The target is a DUF2283 domain-containing protein from Archaea.

Target sequence: MTEDDGDGVTARYYEAGGERVLTFERDGRTAALAQNSEGYAMVTVRPDPDGDELERYYGFDMALDHAAERLGVHVADLPVPDEAADMGM

Starting nanobody (VHH), numbered sequentially along the chain: QVQLVESGGGLVQAGGSLRLSCAASGITFSINTMAWYRQDPGKQRALVARIGIFGRTLYDDSVKGRFTISRDNAKNTVHLQMNSLKPEDTAVYYCNAQDEYTPDEYWGQGTQVTVSS

All structures and outcomes here are computed estimates of how well the two proteins fit together, and none was checked by experiment.

## Mutant 1: T33->Y

The CDR1 change T33->Y was strongly disfavored by the calculation. T33 had only grazed target D61, and with tyrosine there, no reliable binding pose emerged. A large ring probably needed more room than this site offered. The starting nanobody remained the template, the best design so far and the basis for the next change.

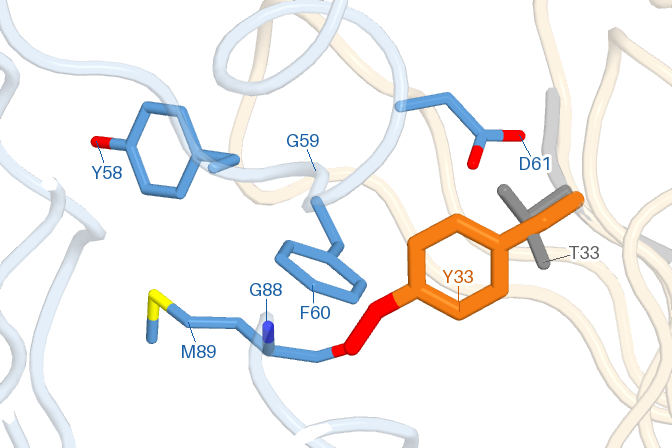
T33->Y, with the old side chain in gray, the new one in orange, and target residues including G59, F60 and D61 in blue. These views use one predicted model apiece and draw its polar contacts as dashes; the text counts only contacts that most of the models share.

## Mutant 2: P103->L

In CDR3, P103->L was predicted to be highly deleterious and was dropped. The proline had rested against target Y58, whereas the leucine mutant could not be placed on the target with confidence. Leucine is also hydrophobic, so the loss may reflect proline's compact shape or its restraint of the loop backbone.

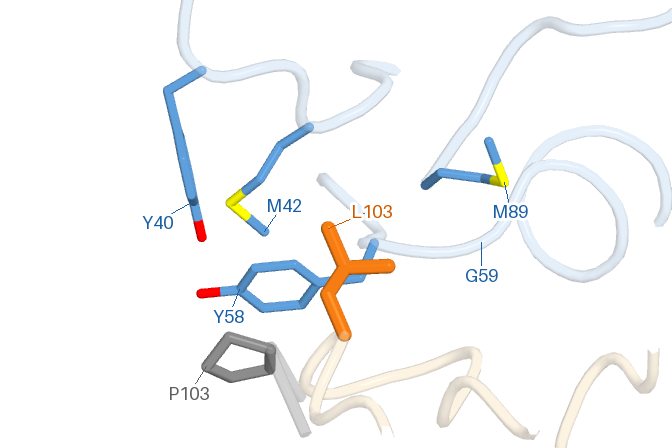
P103->L, with the mutant overlaid on the template's pose, near target Y40, Y58 and M89.

## Mutant 3: Q98->Y

The calculation was indifferent to Q98->Y in CDR3, and the template was unchanged. Glutamine had scarcely reached target M89, while tyrosine packed against it. Aromatic rings often pair well with methionine, but this added contact brought no clear advantage.

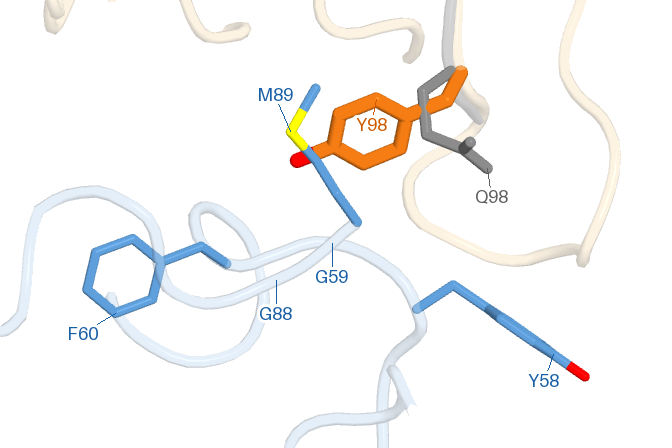
Q98->Y beside target Y58, G88 and M89.

## Mutant 4: F54->L

F54->L, in CDR2, was predicted to be neutral and was not adopted. Phenylalanine had covered target D61, M62, D65 and V75; leucine reached only D61 and D65. The backbones of binder L54 and G55 gained hydrogen bonds to target D61, and binder R56 met target L64. Meanwhile, binder I53 lost its packing against target D61, and binder E100 lost hydrogen bonds to the target backbone at G59 and D61. The gains and losses apparently canceled.

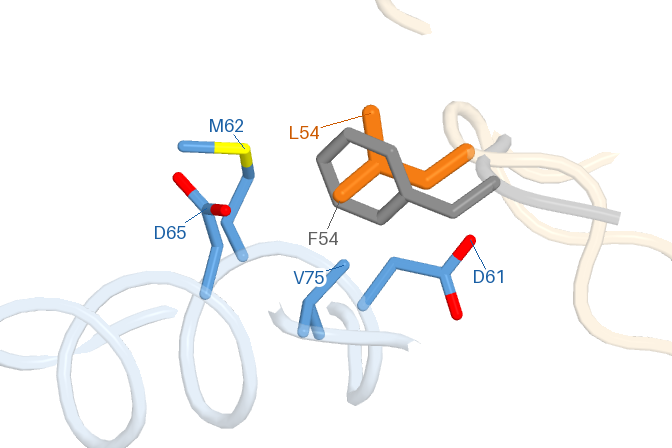
F54->L with target D61, M62, D65 and V75.

## Mutant 5: R56->Y

With R56->Y in CDR2, the nanobody was expected to be a much weaker binder, so arginine stayed. On the target, R56 had lain against F60, formed a salt bridge with D61 and hydrogen-bonded to the backbone of A85. The mutant yielded no dependable complex. Tyrosine lacks both the positive charge and the flexible reach that probably suited arginine to this acidic site.

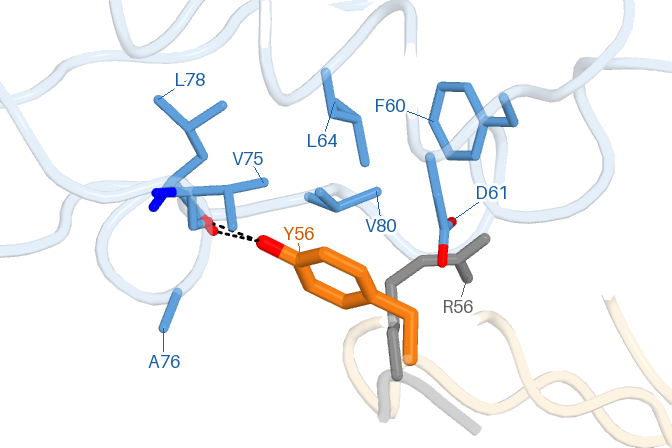
R56->Y among target F60, D61, L64 and V75.

## Mutant 6: Y101->L

The CDR3 change Y101->L was favored by the calculation, and this mutant became the template. Tyrosine had contacted target Y57 and M62, while leucine retained only M62. An aliphatic side chain may fit more comfortably against that methionine, but the contacts alone did not explain the improvement.

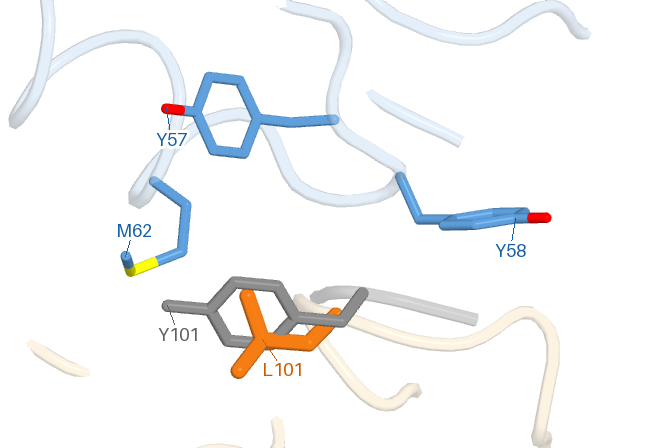
Y101->L next to target Y57, Y58 and M62.

## Mutant 7: S30->D

S30->D in CDR1 was predicted to be neutral, and serine was retained. Neither residue made a persistent contact with the target. The new negative charge presumably lay too far from the interface to matter.

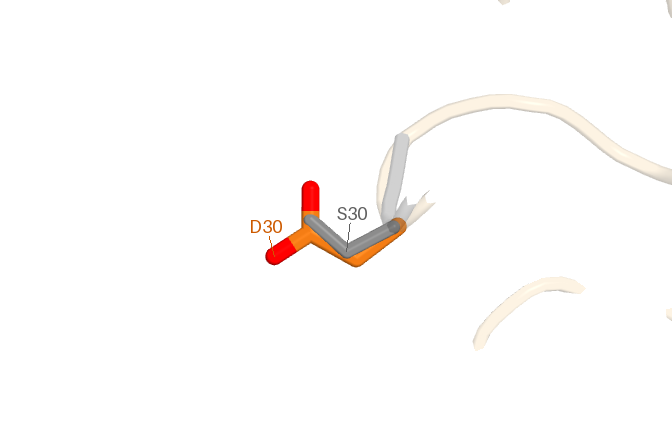
S30->D, with no target residue near enough to be shown.

## Mutant 8: P103->Y

A weaker binder was expected from P103->Y, which was set aside. Tyrosine preserved this CDR3 position's contact with target Y58 and added one with target M89, but a hydrogen bond from binder R50 to the backbone of target A85 disappeared. Since both leucine and tyrosine fared worse than proline, its shape or rigidity probably mattered more than extra contact area.

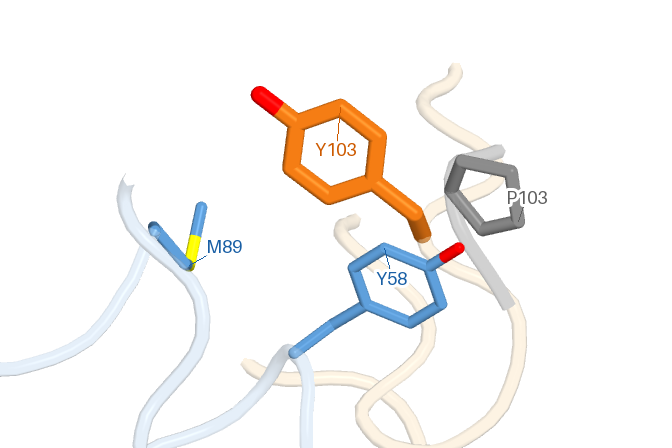
P103->Y with target Y58 and M89.

## Mutant 9: Q98->R

Q98->R was predicted to be beneficial and joined L101 in the template. Where glutamine had only brushed target M89, arginine packed against it and hydrogen-bonded to its backbone. Tyrosine had supplied packing here without benefit, which suggests that the hydrogen bond or the positive charge made the difference on this acidic target. The bond between binder R50 and target A85 was lost again, so its loss alone was unlikely to explain the result of P103->Y.

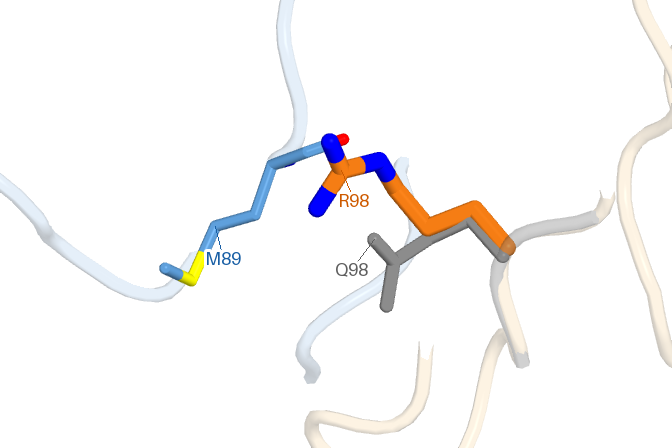
Q98->R beside target M89.

## Mutant 10: D99->N

The calculation neither favored nor disfavored D99->N in CDR3, and the template kept its aspartate. Both side chains made only marginal contact with target Y58. Removing a negative charge might seem useful against an acidic protein, but this position was probably too peripheral to benefit.

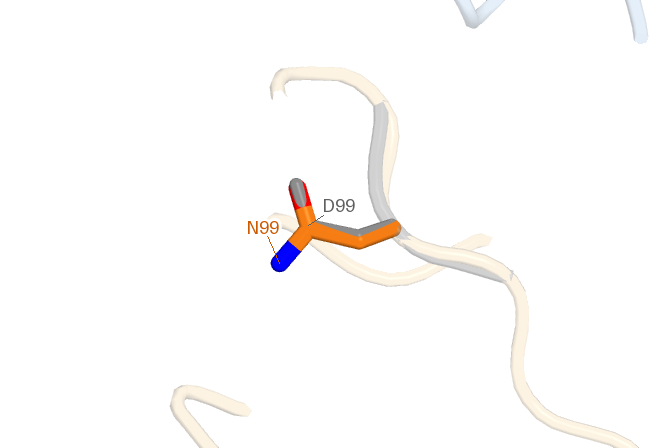
D99->N, with no target residue within drawing distance.

## Mutant 11: G52->P

G52->P in CDR2 was predicted to be severely deleterious and was discarded. Glycine had been in slight contact with target D61, and the proline mutant had no convincing bound arrangement. Proline adds bulk, removes the backbone NH and restricts backbone angles. Any of these could have disturbed the loop that carries binder I53, F54 and R56.

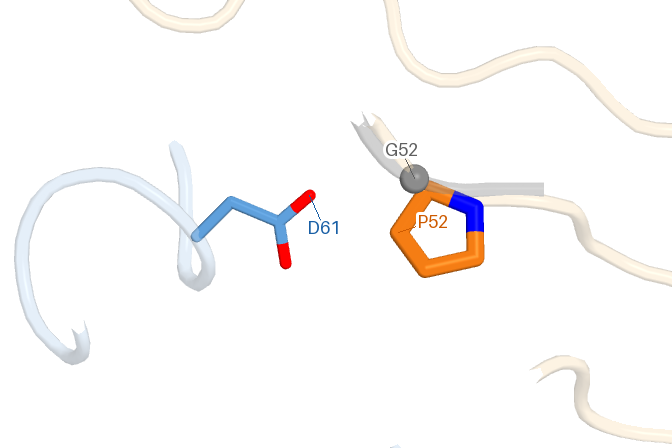
G52->P near target D61.

## Mutant 12: I53->F

The neighboring change, I53->F, was disfavored by the calculation, leaving the template as it was. Phenylalanine kept the backbone hydrogen bond to target D61 but lost isoleucine's packing against target D61 and M62. Elsewhere, binder I31 reached target M62, binder R50 bonded to the backbone of target M87, and the backbone of binder F54 bonded to target D61. Binder R98, however, lost its hydrogen bond to target M89. The larger ring may have shifted the interface at a cost that the new contacts did not repay.

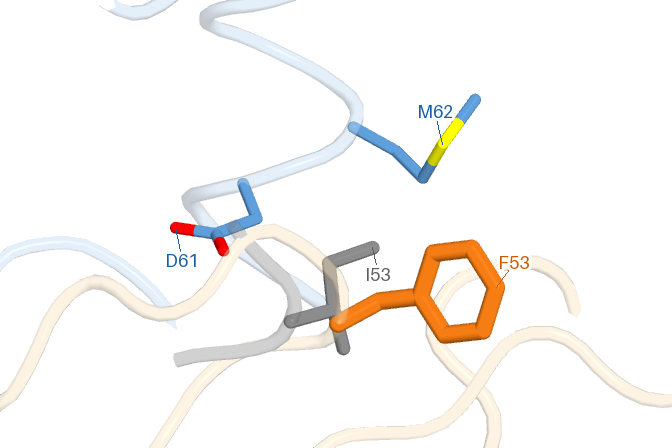
I53->F alongside target D61 and M62.

## Mutant 13: R50->Y

The CDR2 mutant R50->Y was expected to bind about as well as the template and was not carried forward. Arginine had only skimmed target D86. Tyrosine instead packed against target M89, as did binder L47 and L58, while binder R98 lost both its packing and its hydrogen bond there. One way of holding M89 seems to have replaced another of similar value.

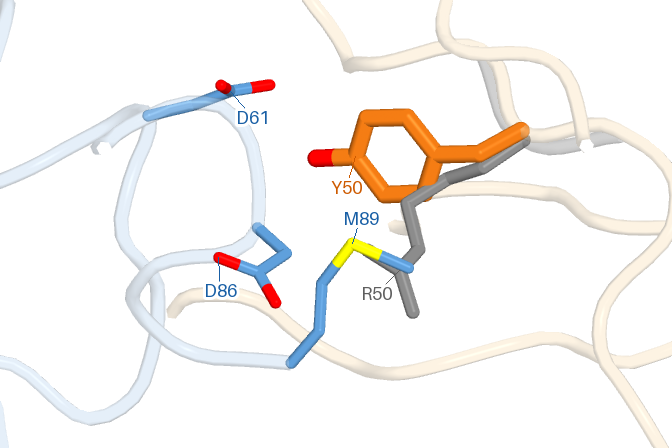
R50->Y with target D61, D86 and M89.

## Mutant 14: T102->S

For T102->S in CDR3, the prediction was neutral, and threonine stayed. Each residue lay at the edge of contact with target Y58, so threonine's extra methyl group appeared to contribute little.

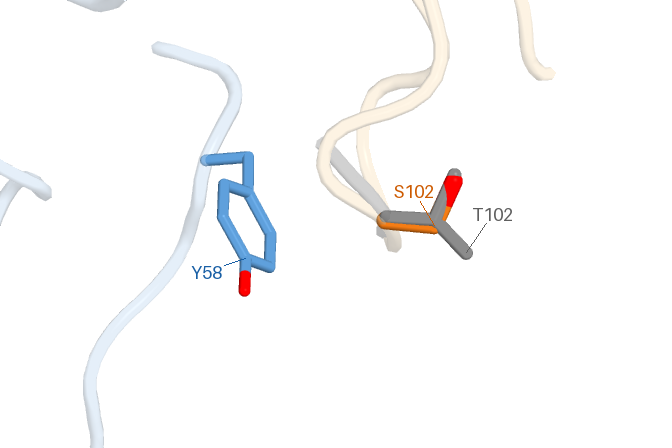
T102->S near target Y58.

## Mutant 15: I53->P

I53->P was expected to give a stronger binder, and it entered the template alongside R98 and L101. Proline still packed against target D61, although it gave up the contact with target M62 and, having no backbone NH, the hydrogen bond to D61. In return, binder I31 and F54 gained packing against target M62, and binder E100 gained a backbone-to-backbone hydrogen bond with target Y58.

The I31 contact had also appeared with I53->F, so it was not sufficient for an improvement. A compact, rigid residue at position 53 may have settled CDR2 in a shape that let the surrounding residues fit better. Proline had the opposite effect just one position earlier, showing how local such backbone preferences can be.

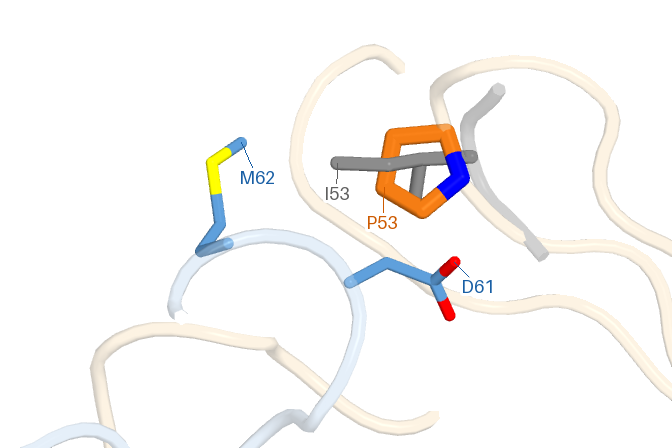
I53->P alongside target D61 and M62.

## Mutant 16: E100->W

The calculation heavily disfavored E100->W in CDR3, and glutamate was kept. The backbone of E100 had paired with the target backbone at Y58 and G59. The residue had also packed against target G59, D61 and M62, with its side chain hydrogen-bonded to the backbone of the latter two. With tryptophan, no trustworthy pose was found. Although the change removed a negative charge close to target D61, a bulky indole cannot accept hydrogen bonds as a carboxylate does, and that loss probably outweighed any relief from repulsion.

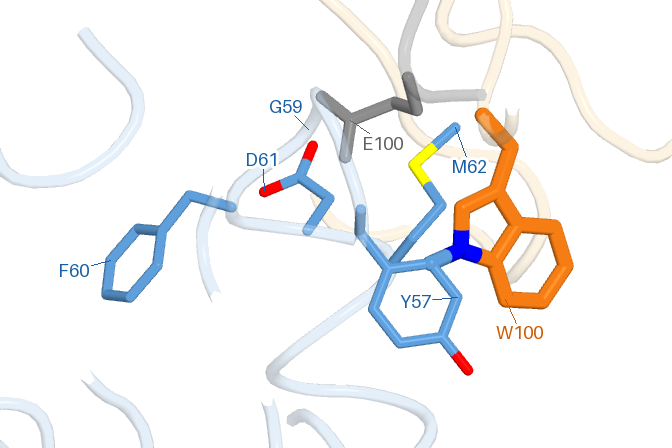
E100->W among target Y57, G59, F60, D61 and M62.

## The resulting design and the target's preferences

The best design overall was mutant 15, carrying I53->P/Q98->R/Y101->L. It was expected to be a much stronger binder than the starting nanobody, and its interface was predicted with confidence.

Final sequence: QVQLVESGGGLVQAGGSLRLSCAASGITFSINTMAWYRQDPGKQRALVARIGPFGRTLYDDSVKGRFTISRDNAKNTVHLQMNSLKPEDTAVYYCNARDELTPDEYWGQGTQVTVSS

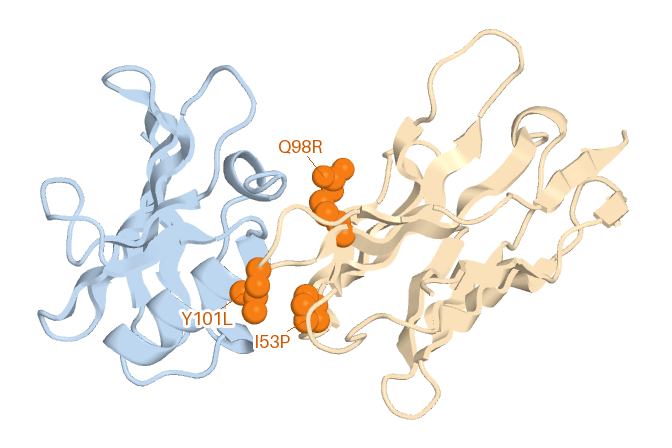
The whole final complex, with the target in pale blue, the binder in pale orange and the side chains from I53->P/Q98->R/Y101->L as orange spheres.

The predictions favored a binder that gripped the target segment from Y57 to M62 with both CDR2 and CDR3. In CDR2, this meant a compact proline at 53 against target D61 and a long, positive arginine at 56 forming a salt bridge with it. Position 54 accepted either of the hydrophobic residues phenylalanine and leucine. Binder L58 rested on target A85 and D86, and binder I31 of CDR1 on target M62, though neither position was varied.

In CDR3, the calculation preferred glutamate at 100 to bond with the target backbone, despite the like charge nearby. It also favored arginine at 98 to pack against and hydrogen-bond with target M89, proline at 103 against target Y58, and leucine at 101, which touched both target Y57 and M62 in the final complex.

Changes at the peripheral binder positions 30, 99 and 102 offered no predicted gain, nor did extra packing against target M89 alone. The predictions argued against placing large aromatic residues at binder positions 33, 53, 56 and 100, replacing the proline at 103, or introducing one at 52.